# Shaping a minibinder against a bacterial nucleotidase

Our starting design is a 64-residue minibinder that lays two helices against its target, a bacterial nucleotidase. Every structure and binding outcome here is a computed prediction, and none has been measured.

Target sequence: MPCLGIDYDATIADTNFVKATWIRDNLGLEVSPWQCDRTTCVPIIGVENYEAMSSVVYERDYTLVAPPIAGALDALRTLSLHSRVYIITARPPYRIAFAKTWLEQHGAADTINNIFSSAASDKQTLCREYGVNVLIDDDVRHLAHLSEQGARAILFKPGVDGEFVIPAGVTLCRSWDEVMAAL

Starting design: MSEKEAIRAILYEIAYELIKIYLAYRKYAKAKGDDDDGDDEEDEIILEIIMIMLLILYKLMDKN

Here is the predicted structure of the unmutated complex.
């Protein structure tokens, strides 16, 4: 059974829905949740507005209001029966506490073996250090070079239509059903 | 736009408003401070009801 690394924001919790809500409410702009990654969103709203949003959406109340990504909780329960499951997140430790509360509220805390922060390092280093065989992440930057250390990279883009430039060695999944089929 | 797409868009709009209501209510509850214990219990129940409604809407959006 593989050891799985799974991103939290935009992969388990629909943080992008919350980001889109903030942008609409504070800036009067309509963006779709899949436009809310930094690379796509900064050109739309500007870096100052993106930083203002980011200072808020990872805090307690915004974390706790995020609905689960479709299929994510069921996937975690299934995977935890036969795999070691880590959350690997760019959140600093104090914001991980809010994600832990969210997992408890959704009955999913028992599906996670550990949560690691990449805030002081990077996800590739953590995957190597903790023996992660597969990383599931919505941000292509975290998936670079994983094949060089023998790990699979799954780019997760739920509910997103259209073509993506997919780096060599990266598998694109547009739903948790597709992730589960690819594992 | 198909009927399913229209229903999903309506559900999305309702979910957007519920997120805003949750966040506004949380801000209101925090501004009252801790000197009103009865309201604190009521506030938590109200927040839980809003969250349950949001989760139901989100599940319906997924099925449509």
């Amino acid at each position: 059974m593989p050891c799985l690394g799974i991103d939290y924001d935009a992969t388990i919790a629909d943080t992008n829905f919350v980001k889109a809500t903030w942008i609409r409410d504070n800036l009067g702009l309509e963006v779709s949740p899949w436009q809310c990654d930094r690379t796509t969103c900064v050109p739309i709203i500007g870096v100052e507005n993106y930083e203002a949003m980011s200072s808020v959406v990872y805090e307690r109340d915004y974390t706790l209001v995020a609905p689960p990504i479709a299929g994510a909780l069921d996937a975690l329960r299934t995977l935890s029966l036969h795999s070691r499951v880590y959350i690997i997140t760019a959140r600093p430790p104090y914001r991980i506490a809010f994600a832990k509360t969210w997992l408890e509220q959704h009955g999913a805390a028992d599906t996670i073996n550990n949560i690691f922060s990449s805030a002081a390092s990077d996800k590739q280093t953590l995957c190597r250090e903790y023996g992660v065989n597969v990383l599931i992440d919505d941000d292509v930057r975290h998936l670079a070079h994983l094949s060089e250390q023998g790990a699979r990279a799954i780019l997760f883009k739920p509910g997103v239509d259209g073509e993506f430039v997919i780096p060599a060695g990266v598998t694109l999944c547009r739903s948790w059903d597709e992730v589960m089929a690819a594992l | 736009m198909s009927e399913k797409e229209a229903i999903r868009a309506i559900l999305y709009e309702i979910a957007y408003e519920l997120i805003k209501i949750y966040l506004a209510y949380r801000k209101y509850a925090k501004a009252k401070g801790d000197d009103d214990d009865g309201d604190d219990e009521e506030d938590e129940i109200i927040l839980e009801i809003i969250m349950i409604m949001l989760l139901i809407l989100y599940k319906l959006m997924d099925k449509n």

On the binder's first helix, Tyr12, Ala15 and Ile19 gather around the target's Phe17. Binder Glu13, Lys20 and Arg26 form salt bridges with target Arg24, Asp25 and Asp61, respectively. On the second helix, Met51 meets target Val65, Leu55 rests on target His106, and Tyr58 hydrogen-bonds to target Asp14. Each step makes one or more swaps in the running best, which for now is this design.

## 1. Y12I/I19S/M51L/Y58V

What happens with Y12I/I19S/M51L/Y58V? Predicted binding is far weaker, and we keep the starting design. Binder Tyr12, Ile19 and Tyr58 all touch target Phe17 beforehand, and Met51 touches target Val65. Afterward the binder cannot be placed reliably. Smaller side chains probably leave Phe17 poorly covered, though no single swap can be blamed.

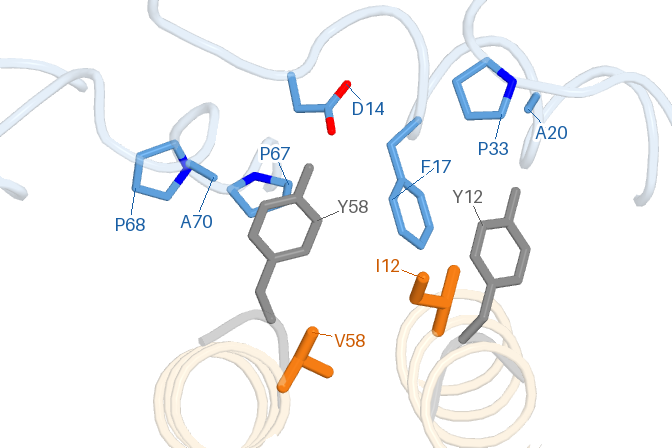
Y58V and Y12I overlaid on the earlier pose near target Phe17 and Pro67, with old side chains gray, new ones orange and target residues blue. In every panel, a dashed line is a polar contact in that particular model; the discussion ignores those that don't recur across predictions.

## 2. L55Y

How does L55Y fare? Predicted affinity rises, and this becomes the running best. The tyrosine lies against target His106, as the leucine did. Nearby, binder Tyr58 trades its hydrogen bond to target Asp14 for one to the backbone of target Val65, and gains contact with target Ala66 and Pro68. The larger ring may help by settling its neighbor against this loop.

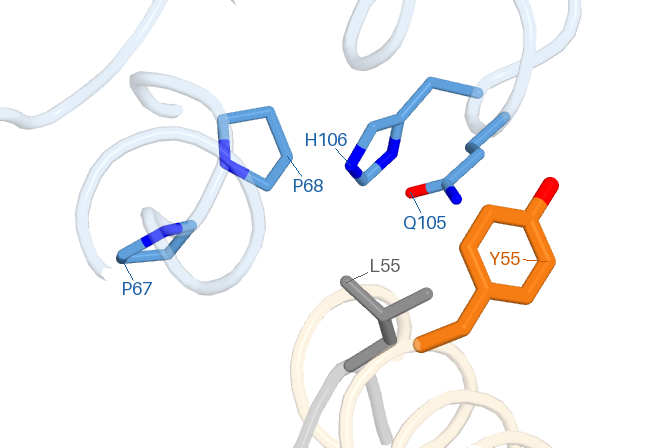
L55Y beside target Gln105 and His106.

## 3. M51L

What about M51L? Predicted binding is about the same, so the swap is not kept. Binder Met51 now sits against target Leu64, and leucine does likewise. Elsewhere, binder Tyr22 gains target Asp61 while binder Ala15 loses target Phe17. Either hydrophobic side chain seems adequate at position 51.

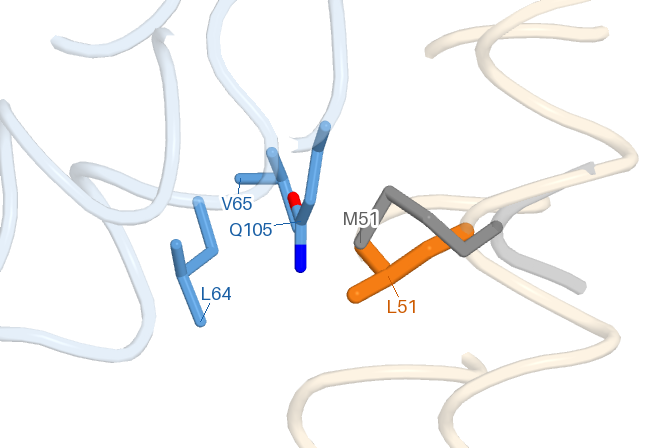
M51L beside target Leu64 and Val65.

## 4. E13D/Y58L

Where does E13D/Y58L take us? The predicted effect is strongly negative, and the running best stands. There, binder Glu13 pairs with target Arg24, and Tyr58 lies along the target's Ala66–Pro68 loop. The variant has no dependable placement. Aspartate keeps the charge with less reach, while leucine lacks both ring and hydroxyl, so either swap could be responsible.

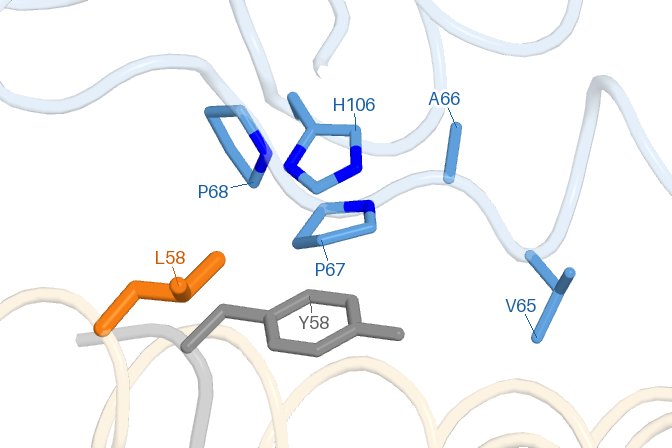
Y58L beside target Val65, Ala66, Pro67 and Pro68.

## 5. Y16F/I19E/R26K/L54Y

What would you expect of Y16F/I19E/R26K/L54Y? It is predicted to bind far worse and is dropped. Beforehand, binder Tyr16 touches target Thr21 and Arg24, Ile19 spans target Phe17 and Val65, Arg26 pairs with target Asp61, and Leu54 meets target Val65. No trustworthy arrangement emerges afterward. A charge in Ile19's hydrophobic surroundings is a plausible cause, although the other swaps may contribute.

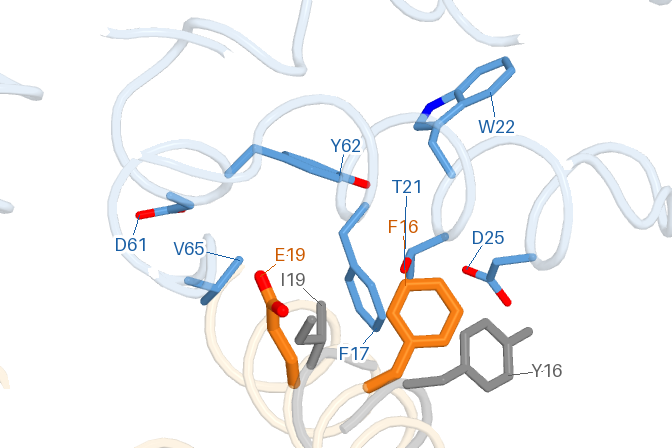
I19E and Y16F overlaid on the earlier pose near target Phe17, Thr21 and Val65.

## 6. D62Q

What does D62Q do? Predicted affinity is essentially unchanged, and Asp62 stays in the binder. That aspartate hydrogen-bonds to the backbone of target Gly71 but sits near the similarly charged target Asp74. Glutamine keeps the bond, removes the repulsion, and reaches the target's Pro68 backbone and Ala70. These contacts look better, so they do not explain the flat result.

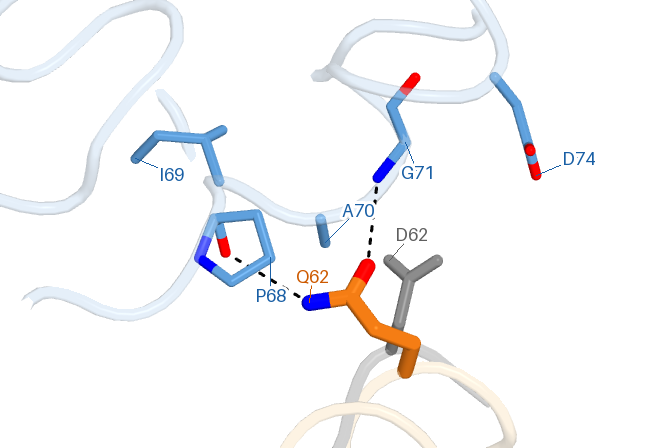
D62Q beside target Pro68, Ala70, Gly71 and Asp74.

## 7. R26E/K30F/Y55L/Y58M

And if we try R26E/K30F/Y55L/Y58M? Predicted affinity falls sharply, and nothing is carried forward. Binder Arg26 and Lys30 both pair with target Asp61 beforehand. The new Glu26 pairs with target Arg60 but faces Asp61's negative charge, and Phe30 finds no lasting partner.

Binder position 55 shifts from target His106 to Pro68, while Met58 holds only target Pro67 and lacks the backbone hydrogen bond. A looser grip on the loop and poorer charge pairing may both contribute.

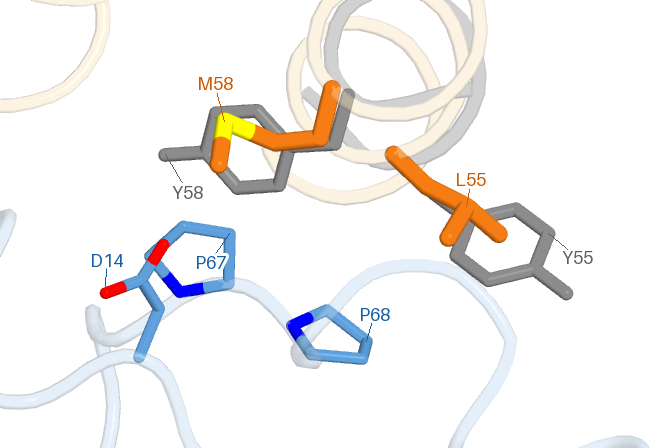
Y58M and Y55L near target Pro67 and Pro68, with the old binder overlaid on the new pose.

## 8. L23R/M51S

How does the complex respond to L23R/M51S? The pair is predicted to destabilize it severely and is set aside. Binder Leu23 normally nestles against target Asp61 and Tyr62, and Met51 against target Leu64. The variant's position is uncertain. Arginine might seem suited to a nearby aspartate, but these sites probably rely on nonpolar packing, which both swaps reduce.

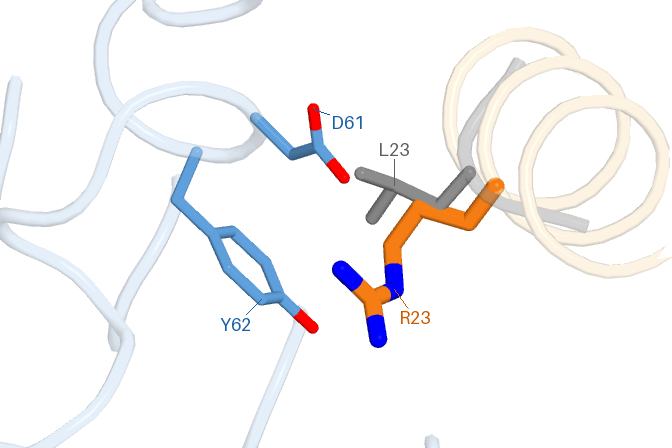
L23R beside target Asp61 and Tyr62.

## 9. E13L/L23E

What follows from E13L/L23E? Predicted binding is much weaker, leaving the running best in place. No clear docking emerges, so we reason from chemistry. Leucine cannot replace binder Glu13's salt bridge to target Arg24, and glutamate would bring a negative charge to where Leu23 meets target Asp61 and Tyr62.

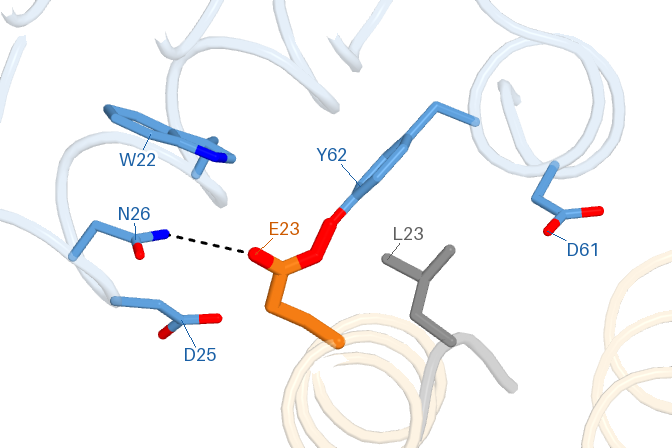
L23E near target Asp25, Asp61 and Tyr62.

## 10. Y22F/L23V/Y58F/D62N

Which way does Y22F/L23V/Y58F/D62N go? The predicted effect is negative, and we leave it behind. Binder Phe22 keeps target Val65 and adds Asp61, while the shorter Val23 retains only target Tyr62. Phe58 still covers the target loop but cannot hydrogen-bond to the Val65 backbone. Asn62 loses the bond to target Gly71 and only grazes the loop, and binder Lys30 loses its salt bridge. Several modest losses may add up.

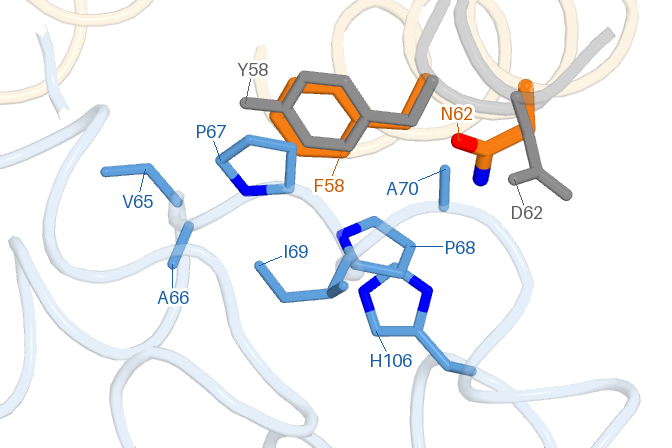
Y58F and D62N along target Val65 through Ala70.

## 11. Y12W/I19D/L23Y/D62Y

What is your guess for Y12W/I19D/L23Y/D62Y? It is predicted to bind much worse and is discarded. Without a reliable placement, the new contacts are unknown. Aspartate at binder position 19 would face the nonpolar target Phe17 and Val65. The larger rings at 12, 23 and 62 might also crowd those positions' former target partners, including Phe17, Tyr62 and Gly71.

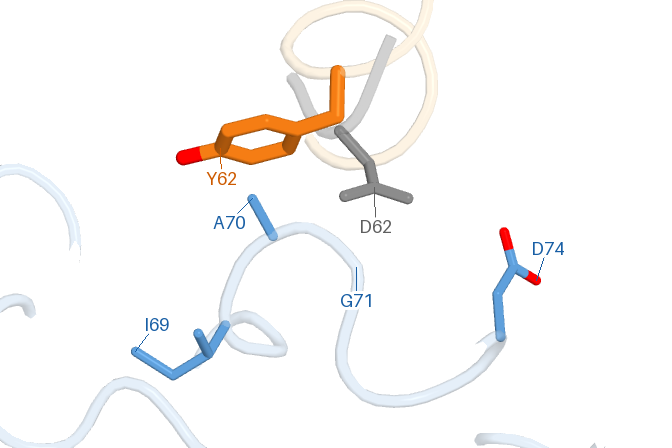
D62Y overlaid on the earlier pose near target Ala70, Gly71 and Asp74.

## 12. E13M/Y16F/I19M/Y22F

How about E13M/Y16F/I19M/Y22F? Predicted affinity falls steeply, so the running best holds. The variant finds no convincing seat. Methionine cannot preserve binder Glu13's pairing with target Arg24, and may fit target Phe17 and Val65 less snugly than the branched Ile19. The rings facing target Thr21 and Val65 also lose their hydroxyls, and we cannot separate these effects.

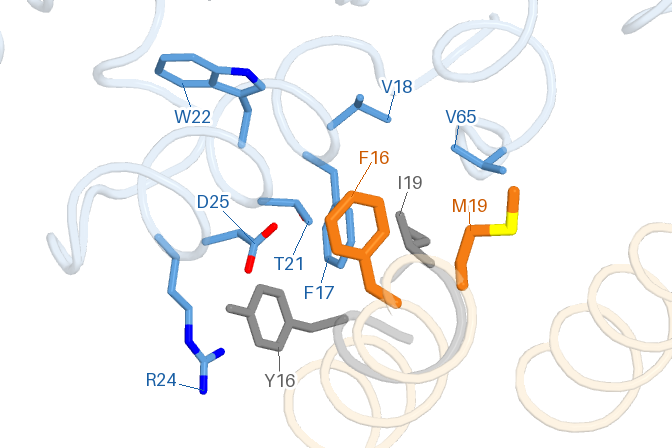
Y16F and I19M overlaid on the earlier pose near target Phe17, Thr21 and Arg24.

## 13. Y22F/K30E/M51L/D62Q

What comes of Y22F/K30E/M51L/D62Q? The set is predicted to stabilize the complex and becomes the running best. Binder position 30 switches its salt bridge from target Asp61 to Arg60, though Asp61 remains close. Phe22 touches target Asp61 as well as Val65, Leu51 keeps target Leu64, and Gln62 bonds to the target backbone at Pro68 instead of Gly71.

Binder Tyr55 also gains a hydrogen bond to target Leu64's backbone. Since M51L and D62Q are each neutral alone, K30E or Y22F may matter more, but the gain could require the combination.

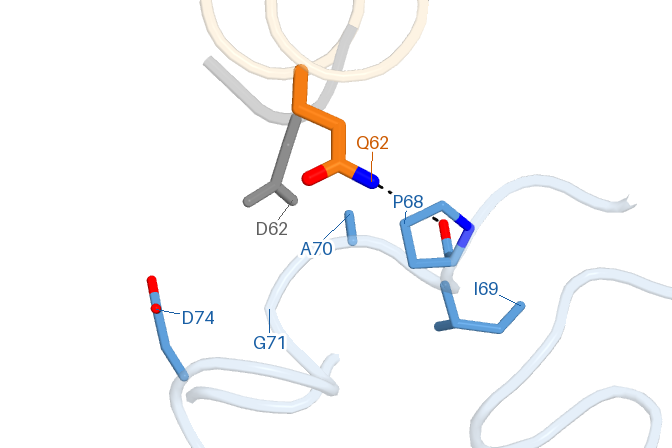
D62Q near target Pro68, Gly71 and Asp74.

## 14. Y12I

What does Y12I do on its own? The predicted effect is heavily negative, and Tyr12 stays. The binder's tyrosine rests against target Phe17, and with isoleucine the whole placement becomes uncertain. This isolated swap suggests that a broad aromatic ring supplies packing that a smaller, branched side chain cannot.

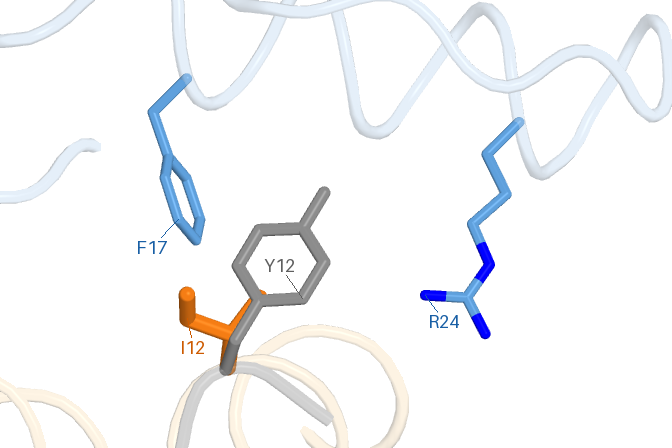
Y12I overlaid on the earlier pose near target Phe17 and Arg24.

## 15. I52S/Q62E

Where does I52S/Q62E lead? Predicted binding is stronger, and both swaps join the running best. Binder position 52 has no persistent target contact before or after. Position 62 moves its backbone hydrogen bond from target Pro68 to Gly71. Glutamate may suit that backbone well, but this small shift does not clearly explain the gain, and serine could act indirectly.

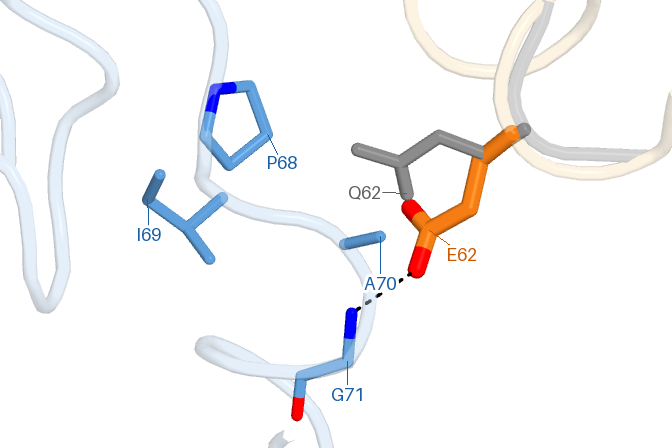
Q62E beside target Pro68 through Gly71.

## 16. M53I/E62Q

What should we expect from M53I/E62Q? It is predicted to bind worse and is not retained. Binder position 53 has no regular target partner either way, while Gln62 rests on target Ala70 without the Gly71 bond. Binder Leu51, Leu54 and Tyr55 lose contacts with target Leu64 or Val65, although others form, including binder Lys20's salt bridge to target Asp25. Either swap may shift the second helix.

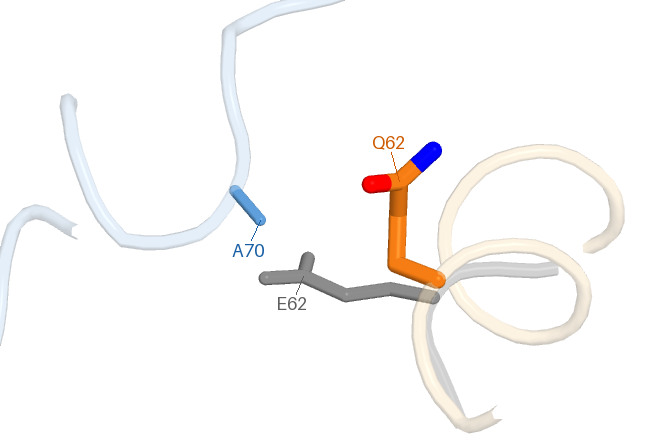
E62Q beside target Ala70, with the old binder overlaid on the new pose.

## 17. Y12I/E44Q

How does Y12I/E44Q turn out? Predicted binding is far weaker, and neither swap is kept. Binder Tyr12 contacts target Phe17, whereas Glu44 has no consistent partner, and the variant cannot be positioned with confidence. Given step 14, losing the ring is probably explanation enough.

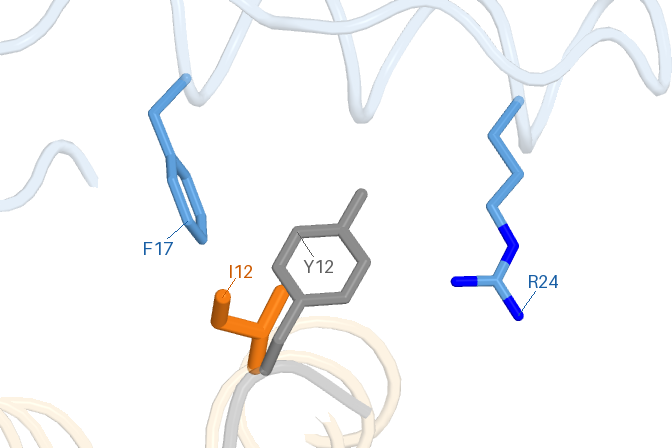
Y12I overlaid on the earlier pose beside target Phe17 and Arg24.

## What this target wants

The best design overall comes from step 15. It carries Y22F/K30E/M51L/I52S/L55Y/D62E and is predicted to bind far better than the start, with a confidently modelled interface.

Final design: MSEKEAIRAILYEIAYELIKIFLAYRKYAEAKGDDDDGDDEEDEIILEIILSMLYILYKLMEKN

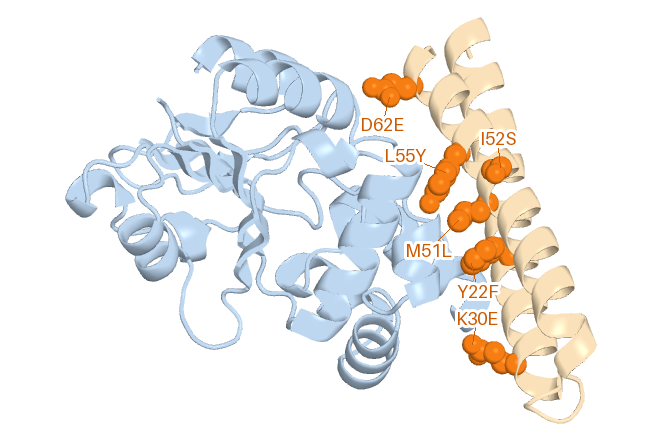
The final complex, with the target pale blue, the binder pale orange and side chains that differ from the start as orange spheres.

On the binder's first helix, the predictions favor aromatic Tyr12 and nonpolar Ile19 over target Phe17, with Tyr16 on target Thr21, Phe22 on target Val65 and Leu23 on target Tyr62. Complementary charges flank them: binder Glu13, Arg26 and Glu30 face target Arg24, Asp61 and Arg60, respectively.

On the second helix, they favor hydrophobic side chains at 51 and 54 against target Leu64 and Val65, and tyrosines at 55 and 58 that both pack and hydrogen-bond to the target backbone. Glutamate at 62 reaches target Gly71, though its benefit is never isolated.

The clearest swap to avoid is Y12I. Combined swaps also argue, less directly, against charges at binder positions 19 and 23 and against replacing Glu13 or Tyr58.